# Side-chain swaps in a minibinder against an archease protein

The surface this binder covers has two parts: a helix rich in glutamate, and neighboring strands and loops that mix charged, small and aromatic side chains. It belongs to an archease domain-containing protein from unclassified candidate division NC10. The binder has 82 residues and meets it with two helices.

Target sequence: MRDETGFEIFAVTADKGIRAWGRDLPEVFVNAARGMWSLMVEPGTARLQEMLPVRVEAGDRETLLVAWLNELLYLHEAEEFVAAEFAIKELKDTTLEAEVWGERVDRARHALVGHVKAATYHMLQVSPTAGGWEAQIVVDV

Starting binder: SLKEEIKAELKALFHGVQEVKRTGKKEYKNIKEKLRKELGEEKAKKPVEEVIKAYNKFKKASDKVFDAIVELFKIHERIFGQ

Structure prediction before any mutation:
């Protein structure tokens, strides 16, 4: 029906929802990040010029997804970073380590298409599926 | 260093406003659900509309706080050259 790995965006009143799926949890976390970034920057415009390491901790897989996405939002706002590629190096129940590749925001080249302020607990779910894993989350826009 | 210490405080503020937004969204949803359950859908329509209006004010205020914190990151960069 759908691809083995991917994401989709759906409307939730004035906010946006992200549904992500993949063959394992790292792939789901990467696809959730890709979904969130598609709401902020038109895909395909960022170069892989710089790597920023990311480490987050949380109490469980679901809150870990929230921490992951919110740290990426921090990098965007505080470091003026546009993420293009994500490599999760370690993903446990309560910790995540990743390498995030992209570049500094360039307003001449990057099409900034929206603003995400926070990943929320709304509709938050990380669940196994027959073929892998799926997650959903609502972000504050 | 002073640069790094201030950056850490700003990061804490940024994550703090994100937490306020997450908690607020959750609690306003819970209030609407409780009203519908206790009053039934018809009687809850007007009270739920009032909660939605209050949430919209909350979102607007928290968006302004978010923007102010982002502005502080830009000030930090200007002061410390990063």
């Amino acid at each position: 029906m759908r691809d083995e790995t991917g994401f989709e965006i759906f409307a939730v009143t004035a906010d946006k929802g992200i549904r992500a799926w993949g063959r394992d949890l790292p792939e789901v976390f990467v696809n959730a990040a890709r979904g969130m970034w598609s709401l902020m920057v038109e895909p395909g415009t960022a170069r892989l010029q710089e790597m920023l390491p990311v480490r987050v901790e949380a109490g469980d897989r679901e809150t870990l997804l929230v921490a992951w996405l919110n740290e990426l939002l921090y990098l965007h706002e505080a470091e003026e970073f546009v993420a293009a590629e994500f490599a999760i190096k370690e993903l446990k129940d309560t910790t995540l380590e990743a390498e995030v590749w992209g570049e500094r925001v360039d307003r001449a080249r990057h099409a900034l298409v929206g603003h995400v302020k926070a990943a929320t607990y709304h509709m938050l779910q990380v669940s196994p599926t027959a073929g892998g894993w799926e997650a959903q989350i609502v972000v504050d826009v | 260093s002073l640069k790094e210490e201030i950056k850490a405080e700003l990061k804490a503020l940024f994550h703090g406003v994100q937490e306020v937004k997450r908690t607020g969204k959750k609690e306003y949803k819970n209030i609407k659900e409780k009203l519908r359950k206790e009053l039934g859908e018809e009687k809850a329509k007007k009270p739920v509309e009032e909660v939605i209006k209050a949430y919209n004010k909350f979102k607007k205020a928290s968006d302004k706080v978010f923007d102010a914190i982002v502005e502080l990151f830009k000030i930090h960069e200007r002061i410390f050259g990063q």

Every structure here, and every gain, loss or tie, is computed rather than measured. Each design is made from and compared with the template, the best binder up to that point.

## Design 1: His15Arg/Arg22Tyr

On binder helix 1, His15 hydrogen-bonds to target Glu71, and Arg22 lies against target Val66, Ala119, Thr120 and Tyr121. Do these swaps impair binding?

Prediction: Yes, severely, and the template stays. No reliable pose emerges. Either bulky replacement might fit poorly, but their effects cannot be separated.

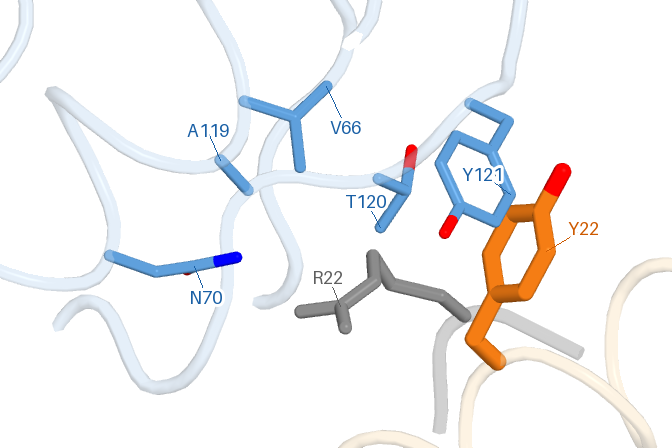
Arg22Tyr laid onto the template's pose near target Val66, Thr120 and Tyr121, with the old side chain gray, the new one orange and target residues blue. Each close-up shows one of several predicted models, with close polar atoms joined by dashes; the text counts only contacts that most of the models share.

## Design 2: Gln18Ile

Gln18, on binder helix 1, hydrogen-bonds to target Asn70 and the Lys117 backbone, and touches Ala118. Is the variant tighter or looser than the template?

Prediction: Far looser, with no dependable pose. Isoleucine's side chain cannot form hydrogen bonds, which probably explains the loss.

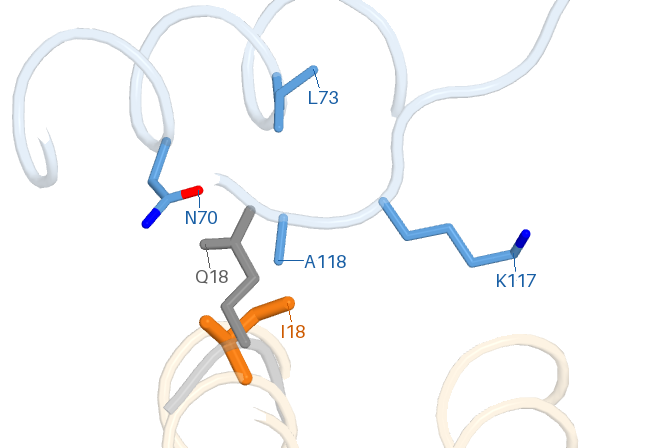
Gln18Ile on the template's pose, beside target Asn70, Lys117 and Ala118.

## Design 3: Lys25Arg/Phe66Trp

Binder Lys25 (helix 1) forms a salt bridge with target Asp15 and touches Thr120 and His122. Binder Phe66 (helix 2) rests against target Glu77, His115 and Lys117. True or false: these swaps strengthen binding.

Prediction: False; binding weakens and the pose is uncertain. Tryptophan may be too large, though this pair alone cannot assign blame.

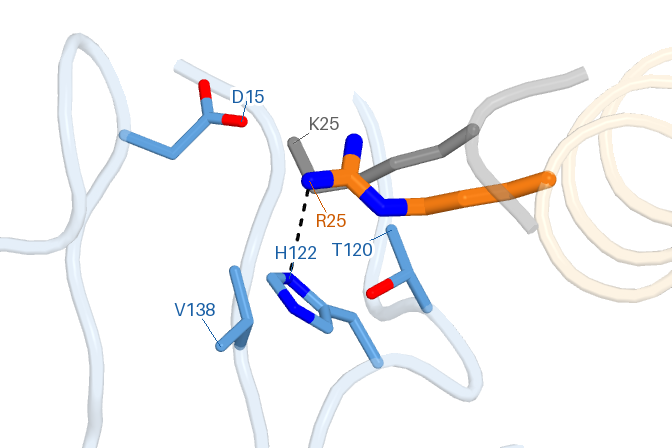
Lys25Arg with target Asp15, Thr120, His122 and Val138.

## Design 4: Asp63Ala

Asp63, on binder helix 2, touches target Lys117 but also sits near the like-charged target Asp140. What happens to binding with alanine here?

Prediction: It probably deteriorates sharply. The binder cannot be placed reliably, but the result suggests that attraction to Lys117 outweighs repulsion from Asp140.

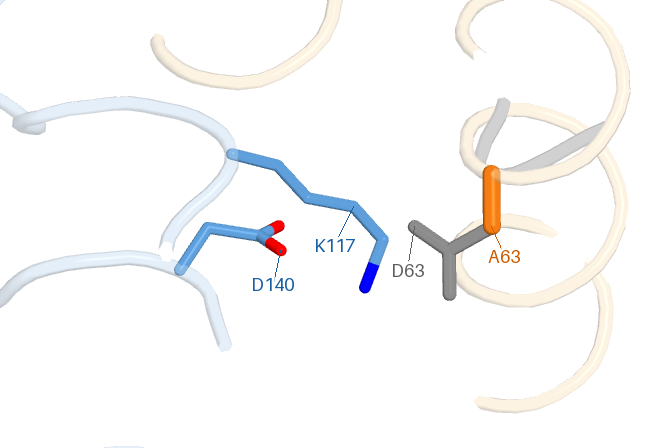
Asp63Ala on the template's pose, near target Lys117 and Asp140.

## Design 5: Lys11Val

Lys11, on binder helix 1, pairs with the charge of target Glu71 and leans on Tyr74. Would valine hurt the binder's grip?

Prediction: Yes, greatly, leaving no settled pose. Short, uncharged valine presumably replaces neither the salt bridge nor lysine's reach along the ring.

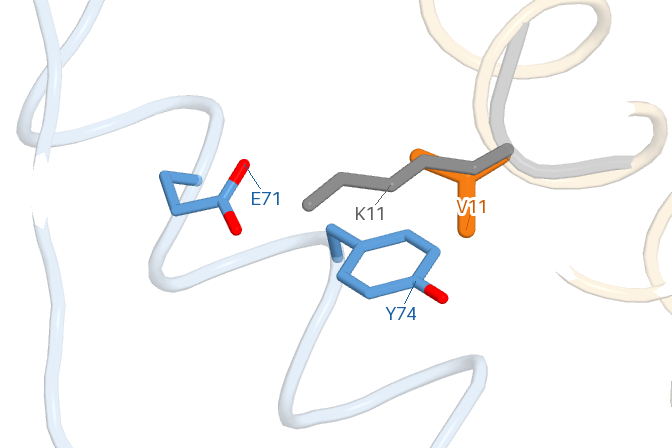
Lys11Val on the template's pose, near target Glu71 and Tyr74.

## Design 6: Phe66Tyr

The ring of binder Phe66 sits among target Glu77, His115 and Lys117. Is binding better once it gains a hydroxyl, or not?

Prediction: Not better; about the same, so the template keeps phenylalanine. Tyrosine preserves the packing and hydrogen-bonds to target Glu77. Elsewhere, binder Lys29 gains a hydrogen bond to target His122. The new bonds may only repay the cost of shedding water.

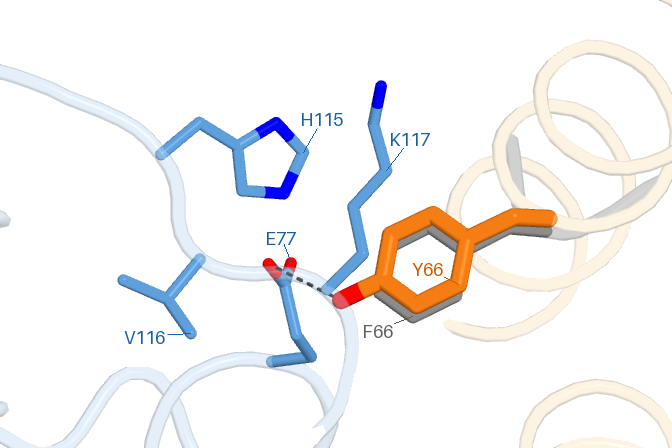
Phe66Tyr among target Glu77, His115, Val116 and Lys117.

## Design 7: Phe66Asp

A small acid replaces the same binder ring, next to target Glu77, His115 and Lys117. Does this impair binding?

Prediction: Yes, binding is impaired, and no clear pose results. Aspartate likely forfeits the ring's packing and may repel target Glu77.

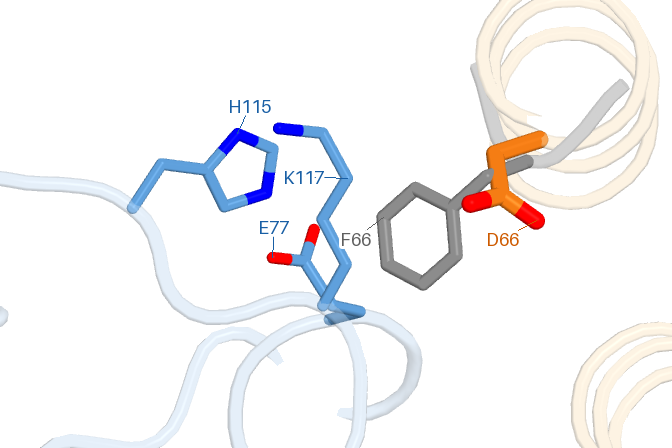
Phe66Asp on the template's pose, near target Glu77, His115 and Lys117.

## Design 8: Lys21Glu

Lys21, on binder helix 1, lies along target Lys117 and Ala118 and forms a salt bridge with Asp140. Is the charge-reversed variant tighter or looser?

Prediction: Looser, with uncertain placement. The swap probably turns attraction to Asp140 into repulsion.

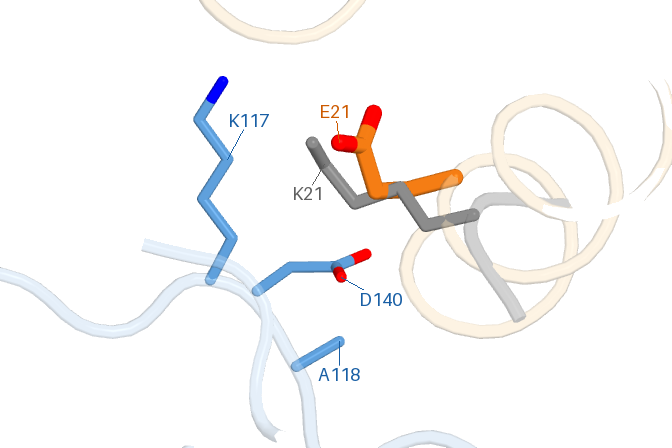
Lys21Glu with target Lys117, Ala118 and Asp140.

## Design 9: Glu77Arg

The binder's own Glu77, on helix 2, has no lasting contact with the target. True or false: arginine here strengthens binding.

Prediction: True, binding improves, and this becomes the template. Arginine lies against target Glu80, forms a salt bridge with it and hydrogen-bonds to the Ala78 backbone. A positive charge appears to suit this acidic end of the target helix.

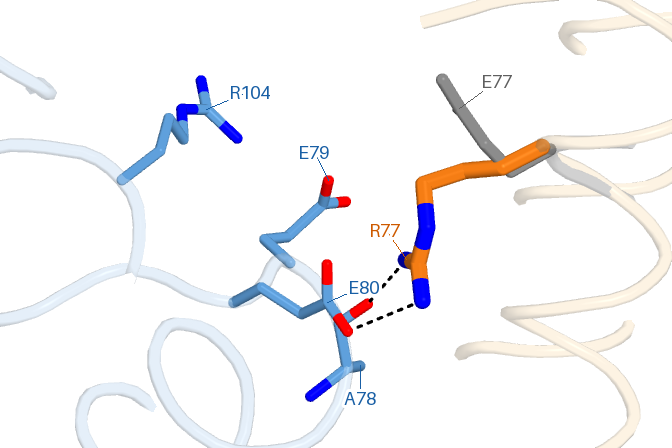
Glu77Arg with target Ala78, Glu79, Glu80 and Arg104.

## Design 10: Phe73Ile

Phe73, on binder helix 2, covers target Tyr74 and Ala78. What happens to binding when it becomes isoleucine?

Prediction: It probably falls steeply. Isoleucine retains Ala78 but loses Tyr74, and packing also thins at binder positions 21, 25 and 66. Hydrophobicity without the ring's reach seems insufficient.

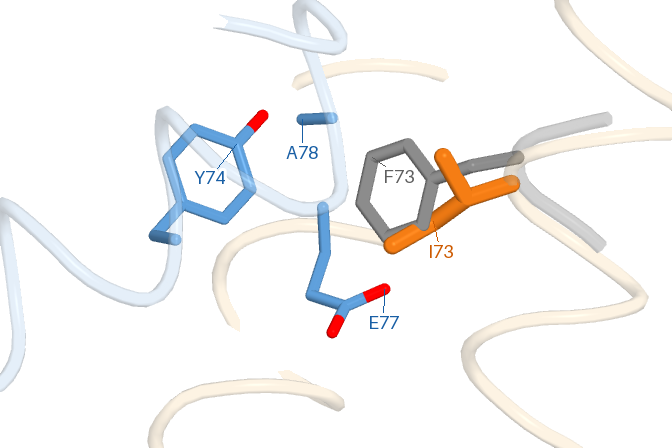
Phe73Ile with target Tyr74, Glu77 and Ala78.

## Design 11: Lys7Asn

Lys7, early in binder helix 1, forms a salt bridge with target Glu79. Would asparagine hurt the grip?

Prediction: Yes, it would weaken binding greatly. Asparagine hydrogen-bonds to target Tyr74 instead, apparently a poor substitute for the charge pair.

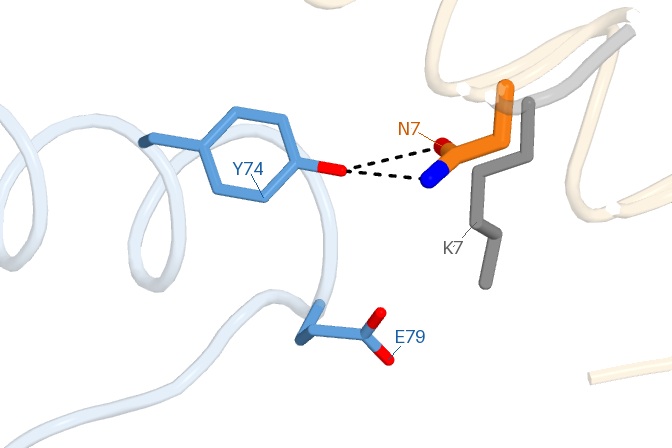
Lys7Asn with target Tyr74 and Glu79.

## Design 12: Asp63Ser/Phe66Glu

In this template, binder Asp63 forms a salt bridge with target Lys117, while binder Phe66 touches target Glu77 and Lys117. Is binding better after both swaps?

Prediction: No, it is far worse, and no trustworthy pose appears. Losing the acid or the ring hurts in designs 4 and 7, so both swaps may contribute.

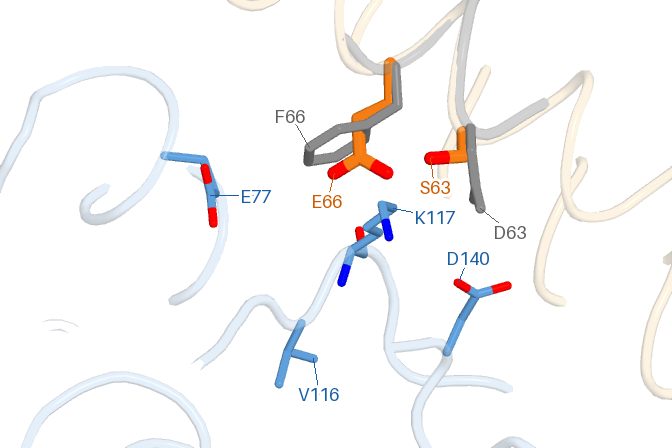
Asp63Ser/Phe66Glu on the template's pose, near target Glu77, Lys117 and Asp140.

## Design 13: Lys11Leu/Lys59Tyr

Binder Lys11 engages target Glu71 and Tyr74. Binder Lys59 (helix 2) sits near target Lys117, pairs with Asp140 and hydrogen-bonds to the Val141 backbone. Does replacing both lysines impair binding?

Prediction: Yes, heavily, and the pose is unresolved. Lost salt bridges are a plausible cause, with each swap's share unknown.

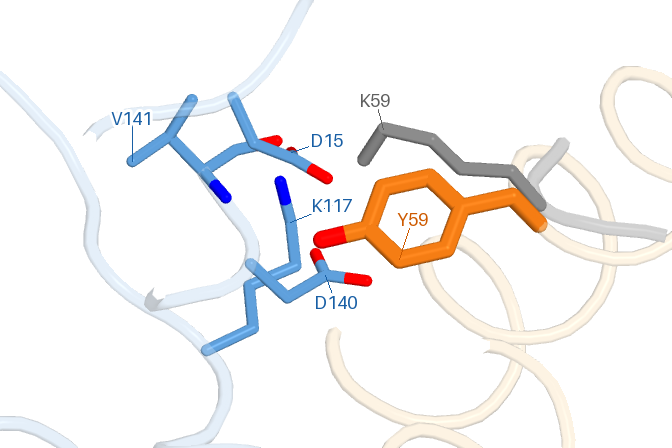
Lys59Tyr on the template's pose, near target Asp15, Lys117, Asp140 and Val141.

## Design 14: Lys25Arg

Binder Lys25, which pairs with target Asp15 and touches Thr120 and His122, now changes alone. Is this variant tighter or looser?

Prediction: Tighter, and it becomes the template. Arginine keeps the same partners, so the contacts do not explain the gain. The result points to Phe66Trp as the liability in design 3, although the templates differ.

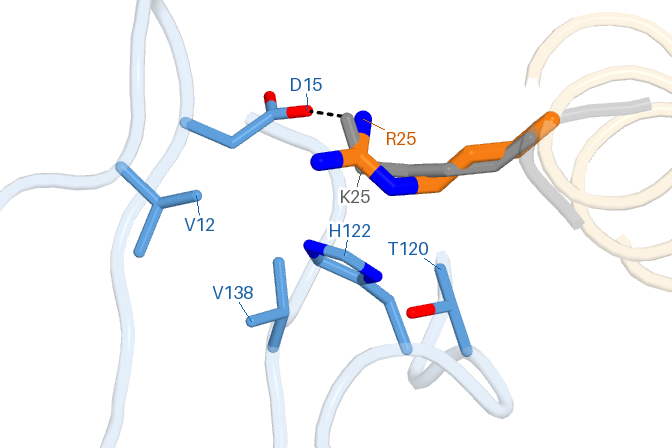
Lys25Arg with target Val12, Asp15, Thr120 and His122.

## Design 15: Arg77His

Binder Arg77 holds target Glu80 and the Ala78 backbone. True or false: histidine strengthens binding.

Prediction: False; binding gets weaker. Histidine only grazes Glu80, probably because it is shorter and mostly neutral. A new hydrogen bond from binder Gln82 to the target's Glu79 backbone does not make up the difference.

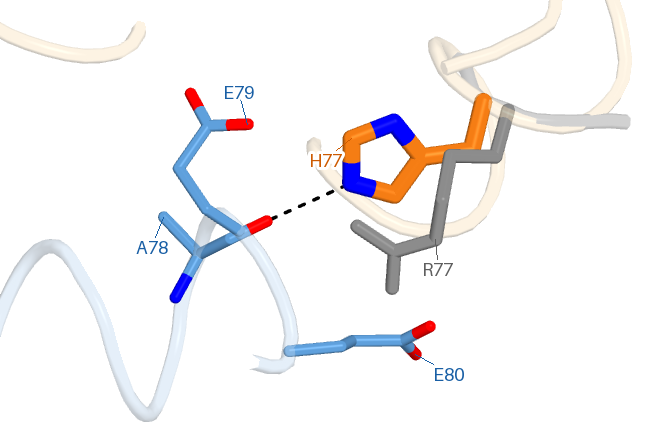
Arg77His with target Ala78, Glu79 and Glu80.

## Design 16: Arg22Ala/Arg77Lys

Binder Arg22 lies over target Ala119, Thr120 and Tyr121, while binder Arg77 engages target Ala78 and Glu80. What happens to binding with both swaps?

Prediction: It probably improves, and both enter the template. Lys77 keeps the salt bridge to Glu80. Ala22 touches Thr120 and Tyr121, making a backbone-to-backbone hydrogen bond with the latter, and binder Glu19 now also bonds to that tyrosine. A small residue may let helix 1 settle against this loop, but neither swap is tested alone.

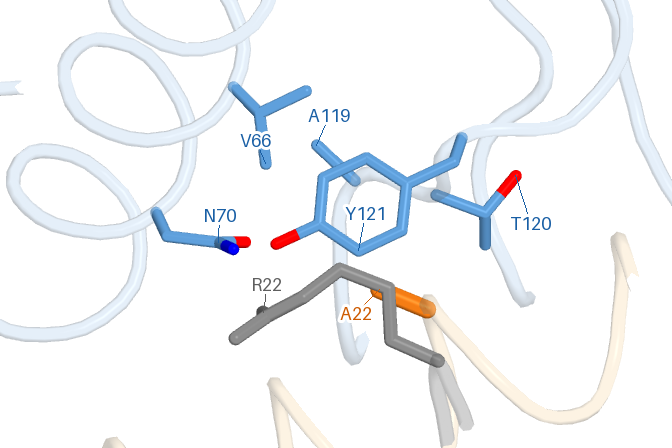
Arg22Ala with target Ala119, Thr120 and Tyr121.

## Design 17: Arg25Leu/Lys29Glu

Binder Arg25 pairs with target Asp15, hydrogen-bonds to the Val12 backbone and touches Thr120 and His122. Binder Lys29, a turn further along helix 1, also touches His122. Would these swaps hurt the grip?

Prediction: No, they would improve it, and both are kept. Leucine gives up the polar bonds and nestles against target Thr120, His122 and Val138, while Glu29 stays on His122. Binder Ala22 loses its backbone hydrogen bond. Nonpolar packing may outweigh these losses, though either swap could supply the gain.

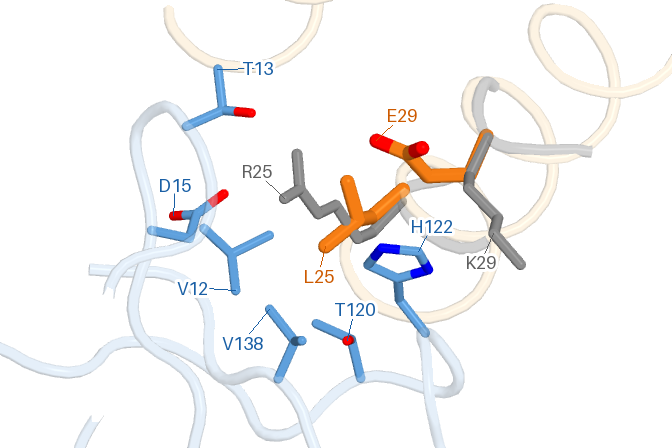
Arg25Leu/Lys29Glu with target Asp15, Thr120, His122 and Val138.

## Arg22Ala/Lys25Leu/Lys29Glu/Glu77Lys

Design 17, which differs from the start by these four swaps, ranks best overall and is predicted to bind far better than the starting binder.

Final sequence: SLKEEIKAELKALFHGVQEVKATGLKEYENIKEKLRKELGEEKAKKPVEEVIKAYNKFKKASDKVFDAIVELFKIHKRIFGQ

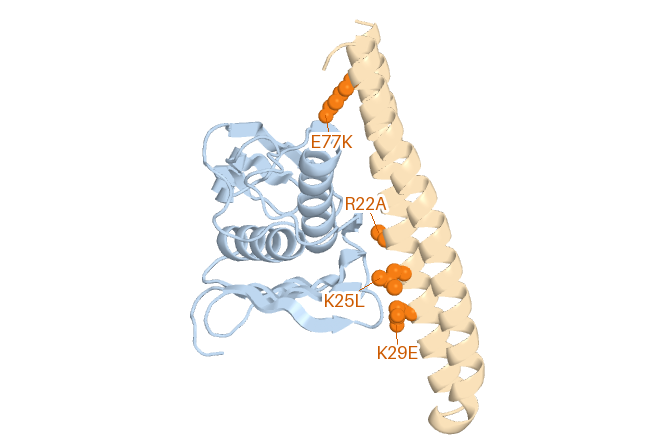
The whole final complex, with the target pale blue, the binder pale orange and side chains that differ from the start as orange spheres.

## What this target wants from a binder

Along the target's acidic helix and the loop after it, the predictions favor long, positive side chains: binder Lys7 for target Glu79, Lys11 for Glu71, and lysine or arginine at 77 for Glu80. They also favor aromatic packing, with binder Phe73 on target Tyr74 and phenylalanine or tyrosine at binder position 66. Binder Phe14 and His15 contact this helix too, but neither is tested alone.

Toward the strands, they favor a polar network: binder Gln18 bonding to target Asn70 and the Lys117 backbone, binder Lys21 and probably Lys59 pairing with target Asp140, and binder Asp63 facing target Lys117. Near the target's Thr120 to His122 loop, the best modelled combination is binder Ala22, Leu25 and Glu29, with binder Tyr55 and Lys59 serving target Asp15.

The predictions disfavor removing the charges at binder positions 7, 11, 21 and 63, placing isoleucine at 18 or 73, putting an acid or possibly tryptophan at 66, and using glutamate or histidine at 77.